The binder covers a mostly β-stranded surface of the bacterial CRISPR-associated protein Csx16, along with the start of a neighboring helix.

Target sequence: MTRWFVSRHPGALEWAQQQGLVGLRRVAHLDPALLAPGDLVIGTLPLHLAAAACARGARCLCLVVDLPAGARGRELSAAELDAYGARLEEFVVRRVCGGEPG

Starting binder, an 84-residue minibinder: HHNHYERQVELPVELDGEKLTITIIVRDGRVYARVDGREYRIRRNRAKYIFFGEFEIRVFVRGRTLTLTVTLRNKTYEATRRLQ

Predicted starting complex, target first:
């Protein structure tokens, strides 16, 4: 099992390590062909890549934070992420083939 | 007047070279979707359709499950997550 970290935000990586996620393989660009069943993908992943990861049996975890009202998605330090209750939550993505076969 | 935090998750979308970030917000027990800086209230058990450029975005909440469907031309992706 490989733990992939897909984010360009250094604060998110530092925060994840503080949560006890060790052995993270940091990548700027995720190639879904490298994923194996049971792999963990952590970070901000475009939906088409998340769908490919899920199809290969990987689990996708996104960062969830409780931000002050009006705050936008600017990069946060690890300390700010901790202060805002940051956590990882799983999401499942699939490509829909609805209506076509049938 | 309370200073409440809002729960946010950003969901980037890239289809056919077109990019969009959809943010799901939970604030004061209500669900919103932010697309291109605009917030749309998501009422439970009722699909909300948001159009931006060639993107069609459908947000549906039933119980504690949020389903986000993003279509660009003939490519459709569905993301599902539970709300707290």
């Amino acid at each position: 099992m490989t733990r992939w970290f897909v984010s360009r935000h250094p604060g998110a990586l530092e925060w994840a390590q503080q949560q006890g996620l060790v052995g993270l393989r940091r990548v700027a660009h995720l190639d879904p062909a490298l994923l194996a069943p049971g792999d963990l993908v952590i970070g901000t992943l475009p939906l088409h890549l998340a769908a490919a990861a899920c199809a290969r049996g990987a689990r996708c975890l996104c960062l969830v934070v409780d931000l002050p009202a009006g705050a936008r998605g600017r990069e946060l330090s690890a300390a700010e992420l901790d202060a805002y209750g940051a956590r990882l939550e799983e999401f499942v993505v699939r490509r829909v083939c609805g209506g076509e076969p049938g | 007047h309370h200073n409440h935090y809002e729960r946010q998750v950003e969901l980037p979308v890239e289809l056919d070279g077109e990019k969009l970030t959809i943010t799901i917000i939970v604030r004061d027990g209500r669900v919103y979707a932010r697309v291109d800086g605009r917030e749309y209230r998501i009422r439970r058990n009722r699909a909300k359709y948001i159009f931006f450029g060639e993107f069609e975005i459908r947000v549906f909440v039933r119980g504690r499950t949020l389903t986000l469907t993003v279509t660009l031309r003939n490519k459709t992706y569905e993301a599902t997550r539970r709300l707290q």

The binder's first strand pairs with the backbone of target Val65 and Leu67, then runs on to the helix at Leu47 and His48. Its eighth strand pairs with target Val92, Arg94 and Val96. All structures and outcomes here come from a model: they are plausible predictions, not measurements. Each round edits the incumbent, the best binder so far, and is compared with it.

## Round 1: R7M+N74Q+T76Y

Binder Arg7 lies against target Val64 and Arg87 and forms a salt bridge with Asp66. Binder Thr76 pairs with target Val96, while the binder's loop residue Asn74 has no steady partner. Predicted affinity is lower, and the variant cannot be placed reliably. Losing the salt bridge may contribute, though the three effects cannot be separated.

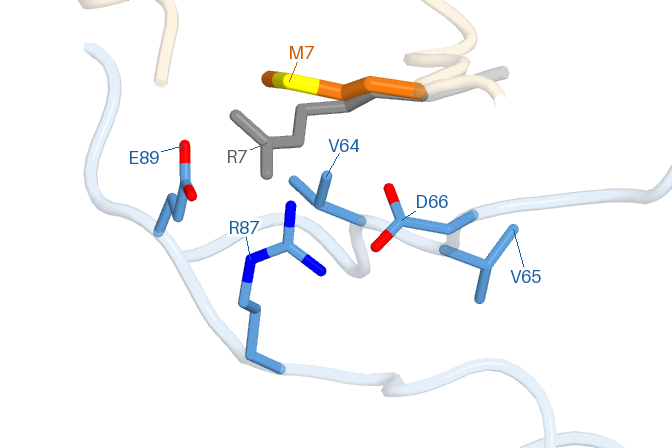
R7M overlaid on the incumbent's pose, with the old side chain gray, the new one orange, and target residues including Val64, Asp66 and Arg87 blue. Here and below, any dashes link polar atoms that lie close in one sampled model; the discussion ignores those that don't recur across predictions.

## Round 2: R7G+E14F+L15F

Along the binder's first strand, Arg7 bridges to target Asp66, Glu14 makes a backbone hydrogen bond to target His48, and Leu15 grazes that histidine. The combination is computed to be unfavorable. No dependable binding geometry emerges; glycine removes the bridge and might loosen the strand, but either phenylalanine could also be responsible.

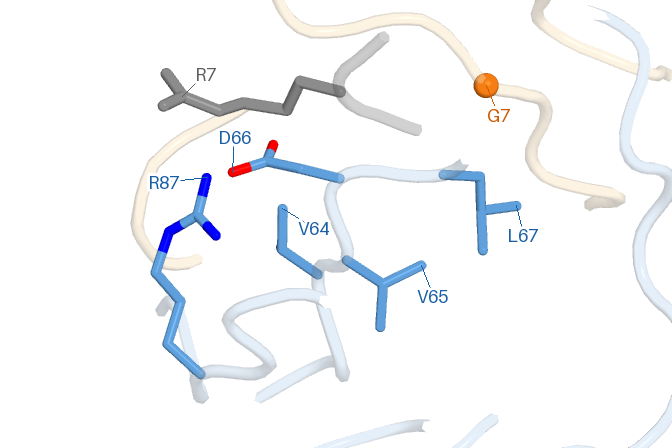
R7G superimposed on the incumbent's pose, near target Val64, Asp66 and Arg87.

## Round 3: P12M+Y77W

Binder Pro12 touches target Thr44 and pairs with the backbone of Leu47. Binder Tyr77 sits between the target's helix and strand, against His48, Ala51, Val93 and Arg95. These edits lower predicted affinity and leave the docking uncertain. Perhaps there is too little room for one or both larger side chains.

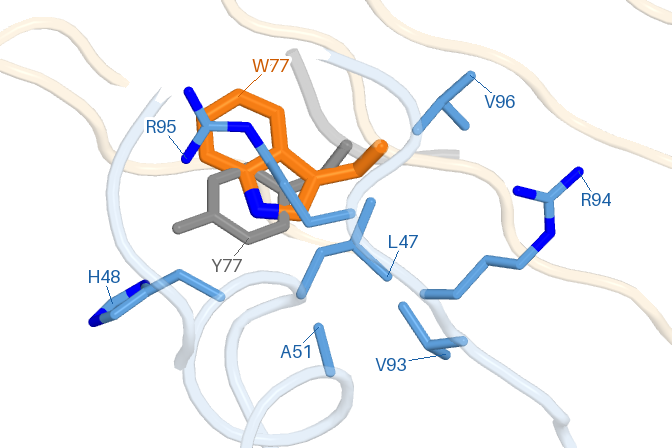
Y77W among target His48, Ala51, Val93 and Arg95.

## Round 4: E14H+E78I

Binder Glu14 hydrogen-bonds to target His48, and binder Glu78 holds target Arg94 through both backbone pairing and a salt bridge. Replacing the two glutamates is computed to be unfavorable, with no well-defined complex. Isoleucine cannot keep the salt bridge, a plausible cost, although the histidine may matter too.

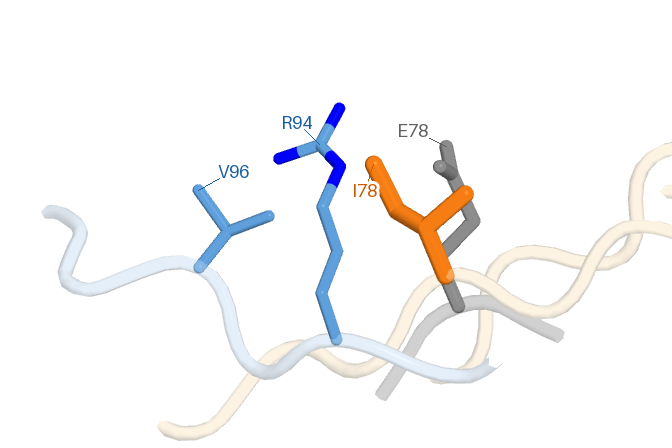
E78I beside target Arg94 and Val96.

## Round 5: E14D

Binder Glu14, with its backbone hydrogen bond to target His48, is shortened by one methylene. Predicted affinity is essentially unchanged, so the edit is not kept. Asp14 retains the bond and rests against that histidine, while binder Val9 loses contact with target Cys62. The gain and loss may offset each other.

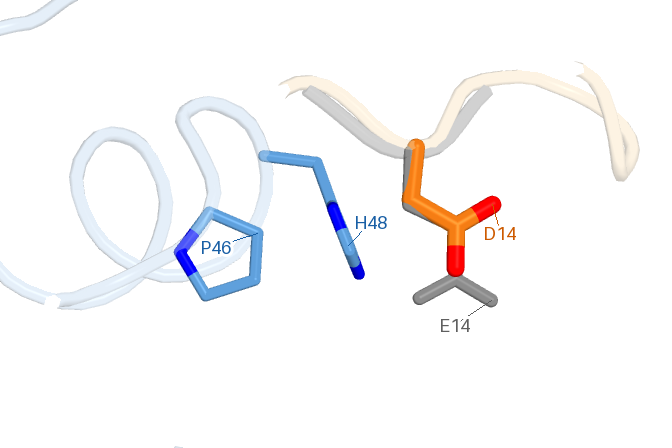
E14D next to target Pro46 and His48.

## Round 6: T76V

Binder Thr76 lies alongside target Val96, backbone bonded to backbone. Exchanging its hydroxyl for a methyl is computed to be about neutral, and threonine stays. Val76 extends both pairing and packing to target Cys97 without evident benefit. Both side chains are β-branched and probably suit the strand similarly.

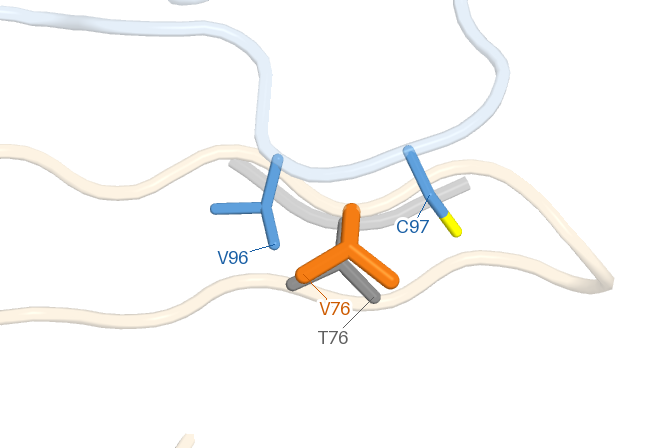
T76V alongside target Val96 and Cys97.

## Round 7: Y5I

Early in the first strand, binder Tyr5 rests against target Asp66, Leu67 and Pro68. With isoleucine, predicted affinity is lower, and the binder's placement becomes unreliable. A short, branched hydrocarbon may lack the reach or polarity for this partly charged patch.

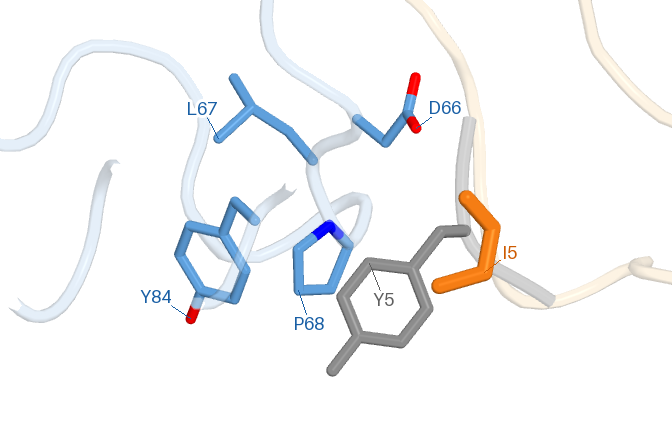
Y5I near target Asp66, Leu67, Pro68 and Tyr84.

## Round 8: Q8N

Binder Gln8 pairs with the backbone of target Val65 and leans on Leu67. Shortening it is computed to be unfavorable. There is no trustworthy complex to inspect, but asparagine is a poorer strand former and may also fall short of that leucine.

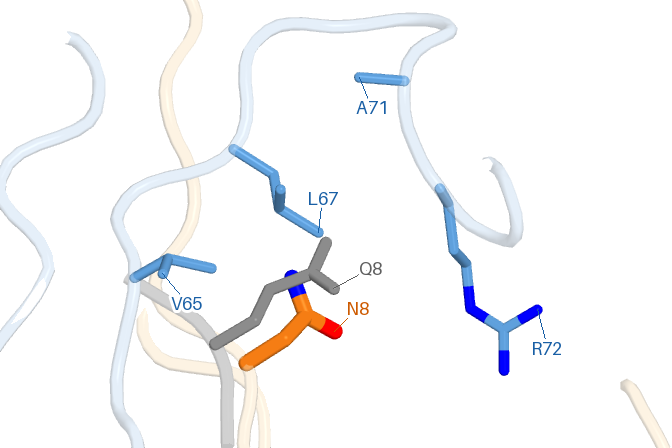
Q8N with target Val65, Leu67, Ala71 and Arg72.

## Round 9: Y5R+N74D

Binder Tyr5 contacts target Asp66, Leu67 and Pro68, whereas binder Asn74 makes no lasting contact. Predicted affinity is higher, and this variant replaces the starting design as the incumbent. Arg5 lies against target Leu67 and Tyr84 and hydrogen-bonds to the backbone of Ala83; binder Asp74 just brushes target Arg95. Arginine's long reach and polar tip offer one explanation, but an acid near the target's arginine could also help.

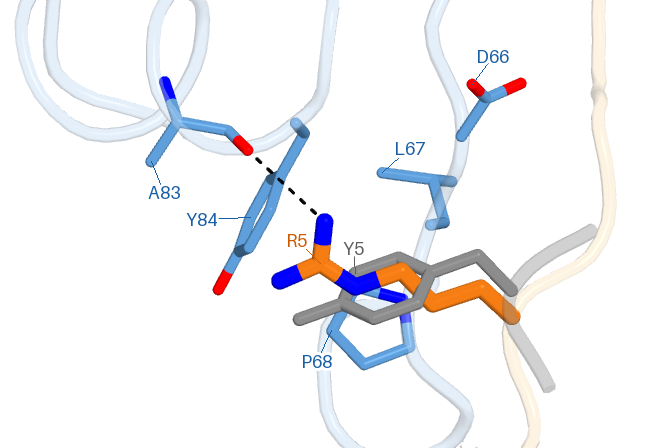
Y5R amid target Asp66, Leu67, Ala83 and Tyr84.

## Round 10: R5Q+L11F

Binder Arg5 engages target Leu67, Ala83 and Tyr84, and binder Leu11 touches target Phe91. This pair is computed to be strongly unfavorable, and the model settles on no clear arrangement. Glutamine may miss the bond to target Ala83, or the new phenylalanine may crowd its neighbors.

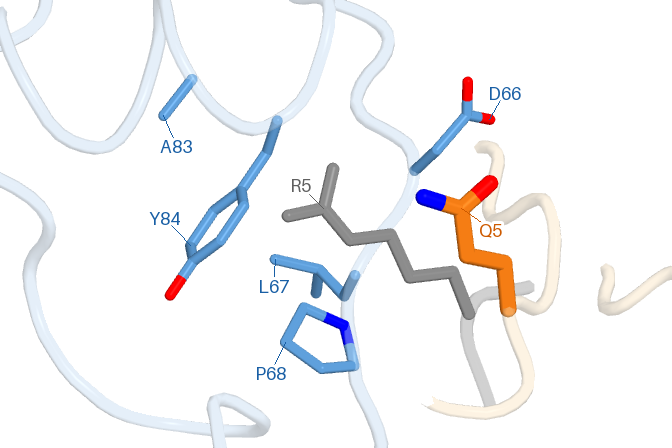
R5Q near target Leu67, Ala83 and Tyr84.

## Round 11: E14D

In the present incumbent, binder Glu14 only skims target Pro46 and His48. Aspartate gives higher predicted affinity and is carried forward. It settles against target Pro46 and makes a backbone hydrogen bond to His48. The same edit is neutral in round 5, possibly because there the glutamate already makes that bond, leaving less to recover.

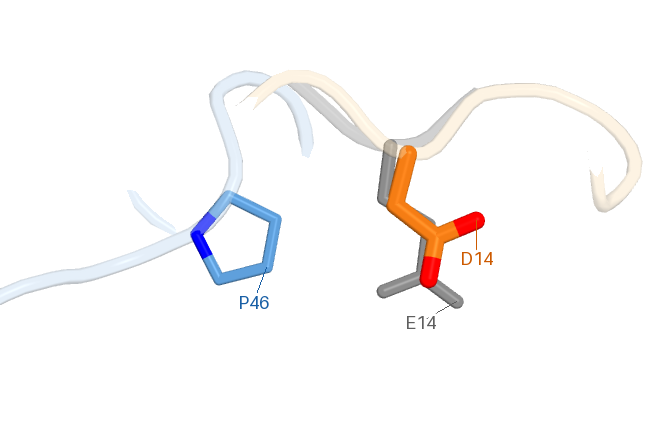
E14D beside target Pro46.

## Round 12: D74L+Y77T+E78D

Binder Asp74 grazes target Arg95, binder Tyr77 contacts target Leu47, His48, Ala51 and Arg95, and binder Glu78 bridges to target Arg94. Predicted affinity is far lower, with no reliable docking. Threonine probably cannot fill the ring's space, and the shorter acid may strain the salt bridge, but no edit is isolated here.

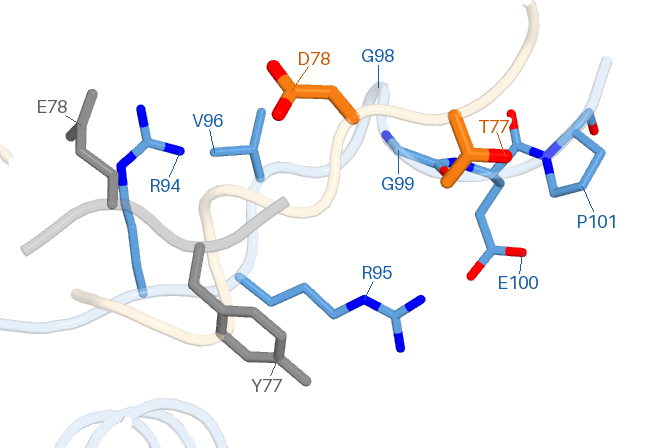
Y77T+E78D overlaid on the incumbent's pose, with target residues including Arg94, Arg95 and Val96.

## Round 13: R7V+K75Y

Binder Arg7 contacts target Val64, Asp66 and Arg87, while binder Lys75 scarcely reaches target Arg95. Together the edits are computed to be highly unfavorable, and the complex is poorly defined. Every variant lacking Arg7 fares worse, which suggests that its salt bridge outweighs repulsion from target Arg87, though each carries other edits.

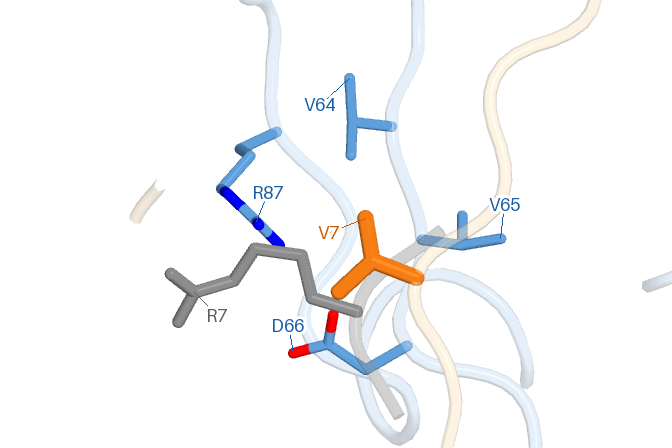
R7V facing target Val64, Asp66 and Arg87.

## Round 14: R41L+K48E+R81M

Arg41 and Lys48, on the binder's fourth and fifth strands, have no steady target contacts. Binder Arg81 forms a salt bridge with target Glu89 and touches Phe91. The set is computed to be favorable, and all three edits join the incumbent.

Binder Leu41 and Glu48 remain unengaged, and Met81 only brushes target Cys62, Glu90 and Phe91. Elsewhere, binder Tyr77 regains target Val93, while binder Val9 loses target Phe91. These contacts do not explain the gain.

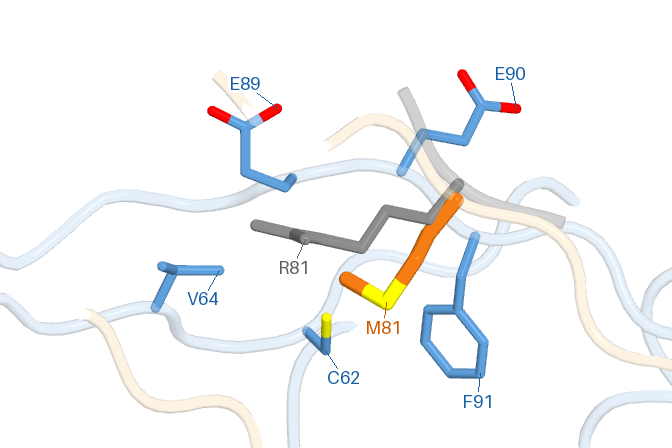
R81M near target Cys62, Glu89, Glu90 and Phe91.

## Round 15: Y77T+Q84H

Binder Tyr77 nestles among target Leu47, His48, Ala51, Val93 and Arg95; the binder's terminal Gln84 lightly touches target Glu89. Predicted affinity is much lower, and the binding mode is unresolved. Y77T is common to this result and round 12, pointing to loss of the ring without proving it.

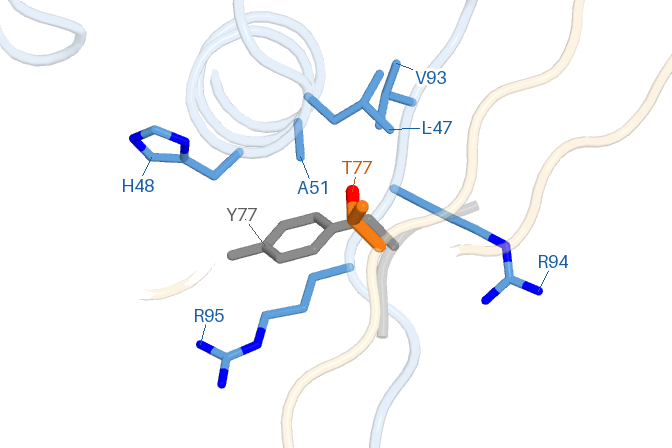
Y77T superimposed on the incumbent's pose, among target Leu47, His48, Ala51, Val93 and Arg95.

## Round 16: R5Y+K75R

Binder Arg5 contacts target Asp66, Leu67 and Tyr84 and bonds to Ala83, while binder Lys75 grazes target Arg95. The edits are computed to be unfavorable. The restored Tyr5 keeps that packing and adds target Pro68, but lacks the hydrogen bond. Binder Arg75 puts positive charge close to target Arg95, and binder Ala79 loses target Val93. The missing bond, the repulsion and the lost packing could each contribute.

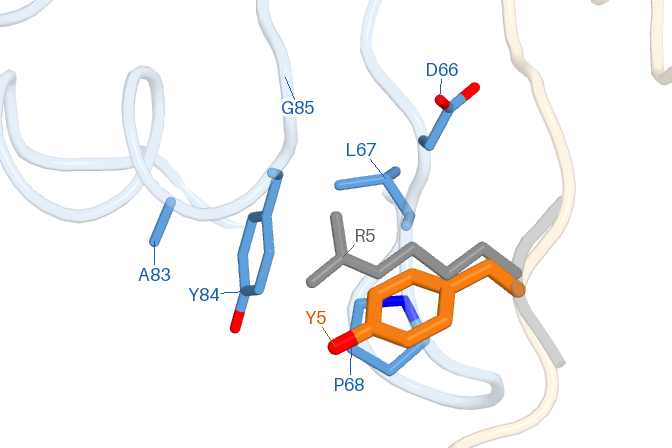
R5Y beside target Asp66, Leu67, Pro68, Ala83 and Tyr84.

## Round 17: V13I+A79V

Binder Val13 rests on target Leu47, and binder Ala79 on target Val93. With both enlarged, predicted affinity is far higher, making this the new incumbent. Ile13 stays against target Leu47, and Val79 reaches target Phe91 as well as Val93.

The first strand's contacts also shift. Backbone pairing with target Leu47 and packing against Pro46 pass from binder Pro12 to Asp14. Binder Pro12 also loses target Leu45, while binder Leu15 gains target Leu47. The two β-branched residues likely fill this hydrophobic surface more completely, though their shares are unknown.

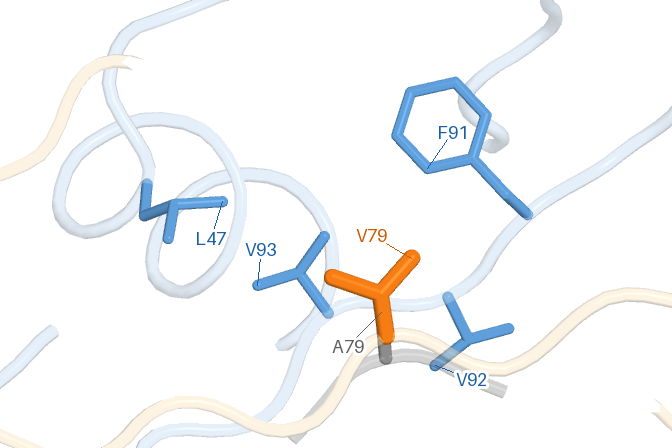
A79V with target Leu47, Phe91, Val92 and Val93.

## Round 18: V9M+T80W

Binder Val9 touches target Val64, and binder Thr80 pairs with the backbone of target Val92. The variant has lower predicted affinity. Both contacts survive, and the tryptophan adds packing against target Val92, so the contacts give no clear reason. Giving up two β-branched residues might weaken the strands.

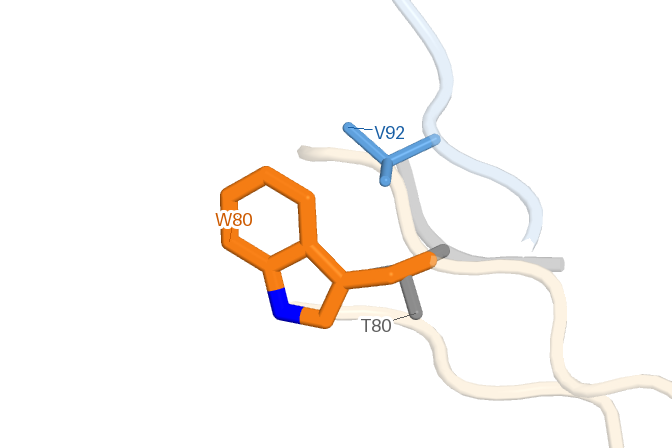
T80W next to target Val92.

## Round 19: L15F

Binder Leu15 lies against target Leu47. Phenylalanine here is computed to be strongly unfavorable and finds no steady target contact. Binder Asp14 trades its pairing with target Leu47 for a bond to His48, and binder Val79 picks up target Leu47. Farther away, binder Arg7 loses its salt bridge with target Asp66 and its contact with Arg87. The ring seems to fit poorly, disturbing much of the first strand.

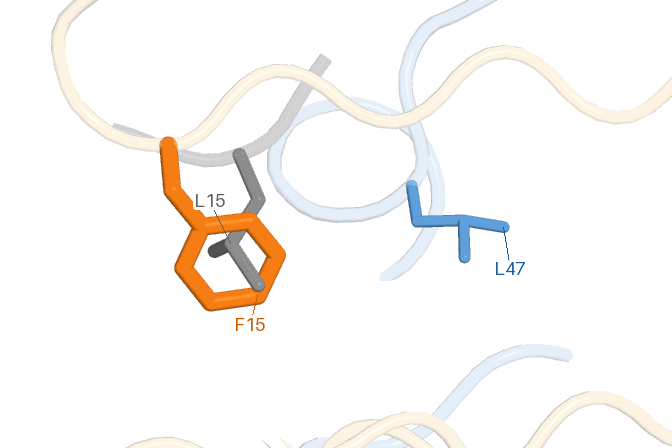
L15F near target Leu47.

## The resulting design

The best design is the incumbent from round 17, carrying Y5R+V13I+E14D+R41L+K48E+N74D+A79V+R81M. Its predicted affinity is far higher than the starting binder's, and its interface is modelled with confidence.

Final sequence: HHNHRERQVELPIDLDGEKLTITIIVRDGRVYARVDGREYLIRRNRAEYIFFGEFEIRVFVRGRTLTLTVTLRDKTYEVTMRLQ

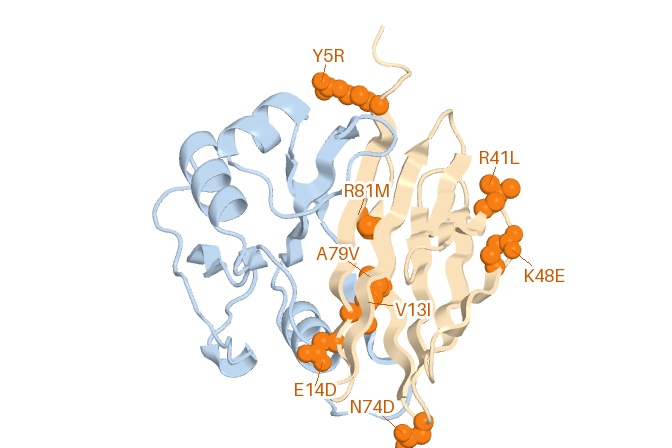
The whole final complex, with the target pale blue, the binder pale orange, and side chains that differ from the start as orange spheres.

## What Csx16 wants from a binder

The predictions favor two binder strands paired with the target's backbone, with closely fitted hydrophobic residues over target Leu47, Phe91 and Val93. On the binder, that means Ile13 and Val79 together, leucine at 15, and tyrosine at 77 spanning the target's helix and strand.

Around this core, they favor a long hydrogen-bond donor, arginine, at binder position 5 to reach target Ala83, with glutamine at binder position 8 and, in the later background, aspartate at 14. They also support keeping binder Arg7 opposite target Asp66 and binder Glu78 opposite target Arg94. The salt bridge to target Glu89 appears dispensable, and binder position 76 accepts threonine or valine.

The clearest binder edits to avoid are L15F, Y5I and Q8N, each computed to be unfavorable alone. Less directly, the combined edits argue against removing Arg7 or Glu78, shrinking or enlarging Tyr77, and putting bulkier side chains at both 9 and 80.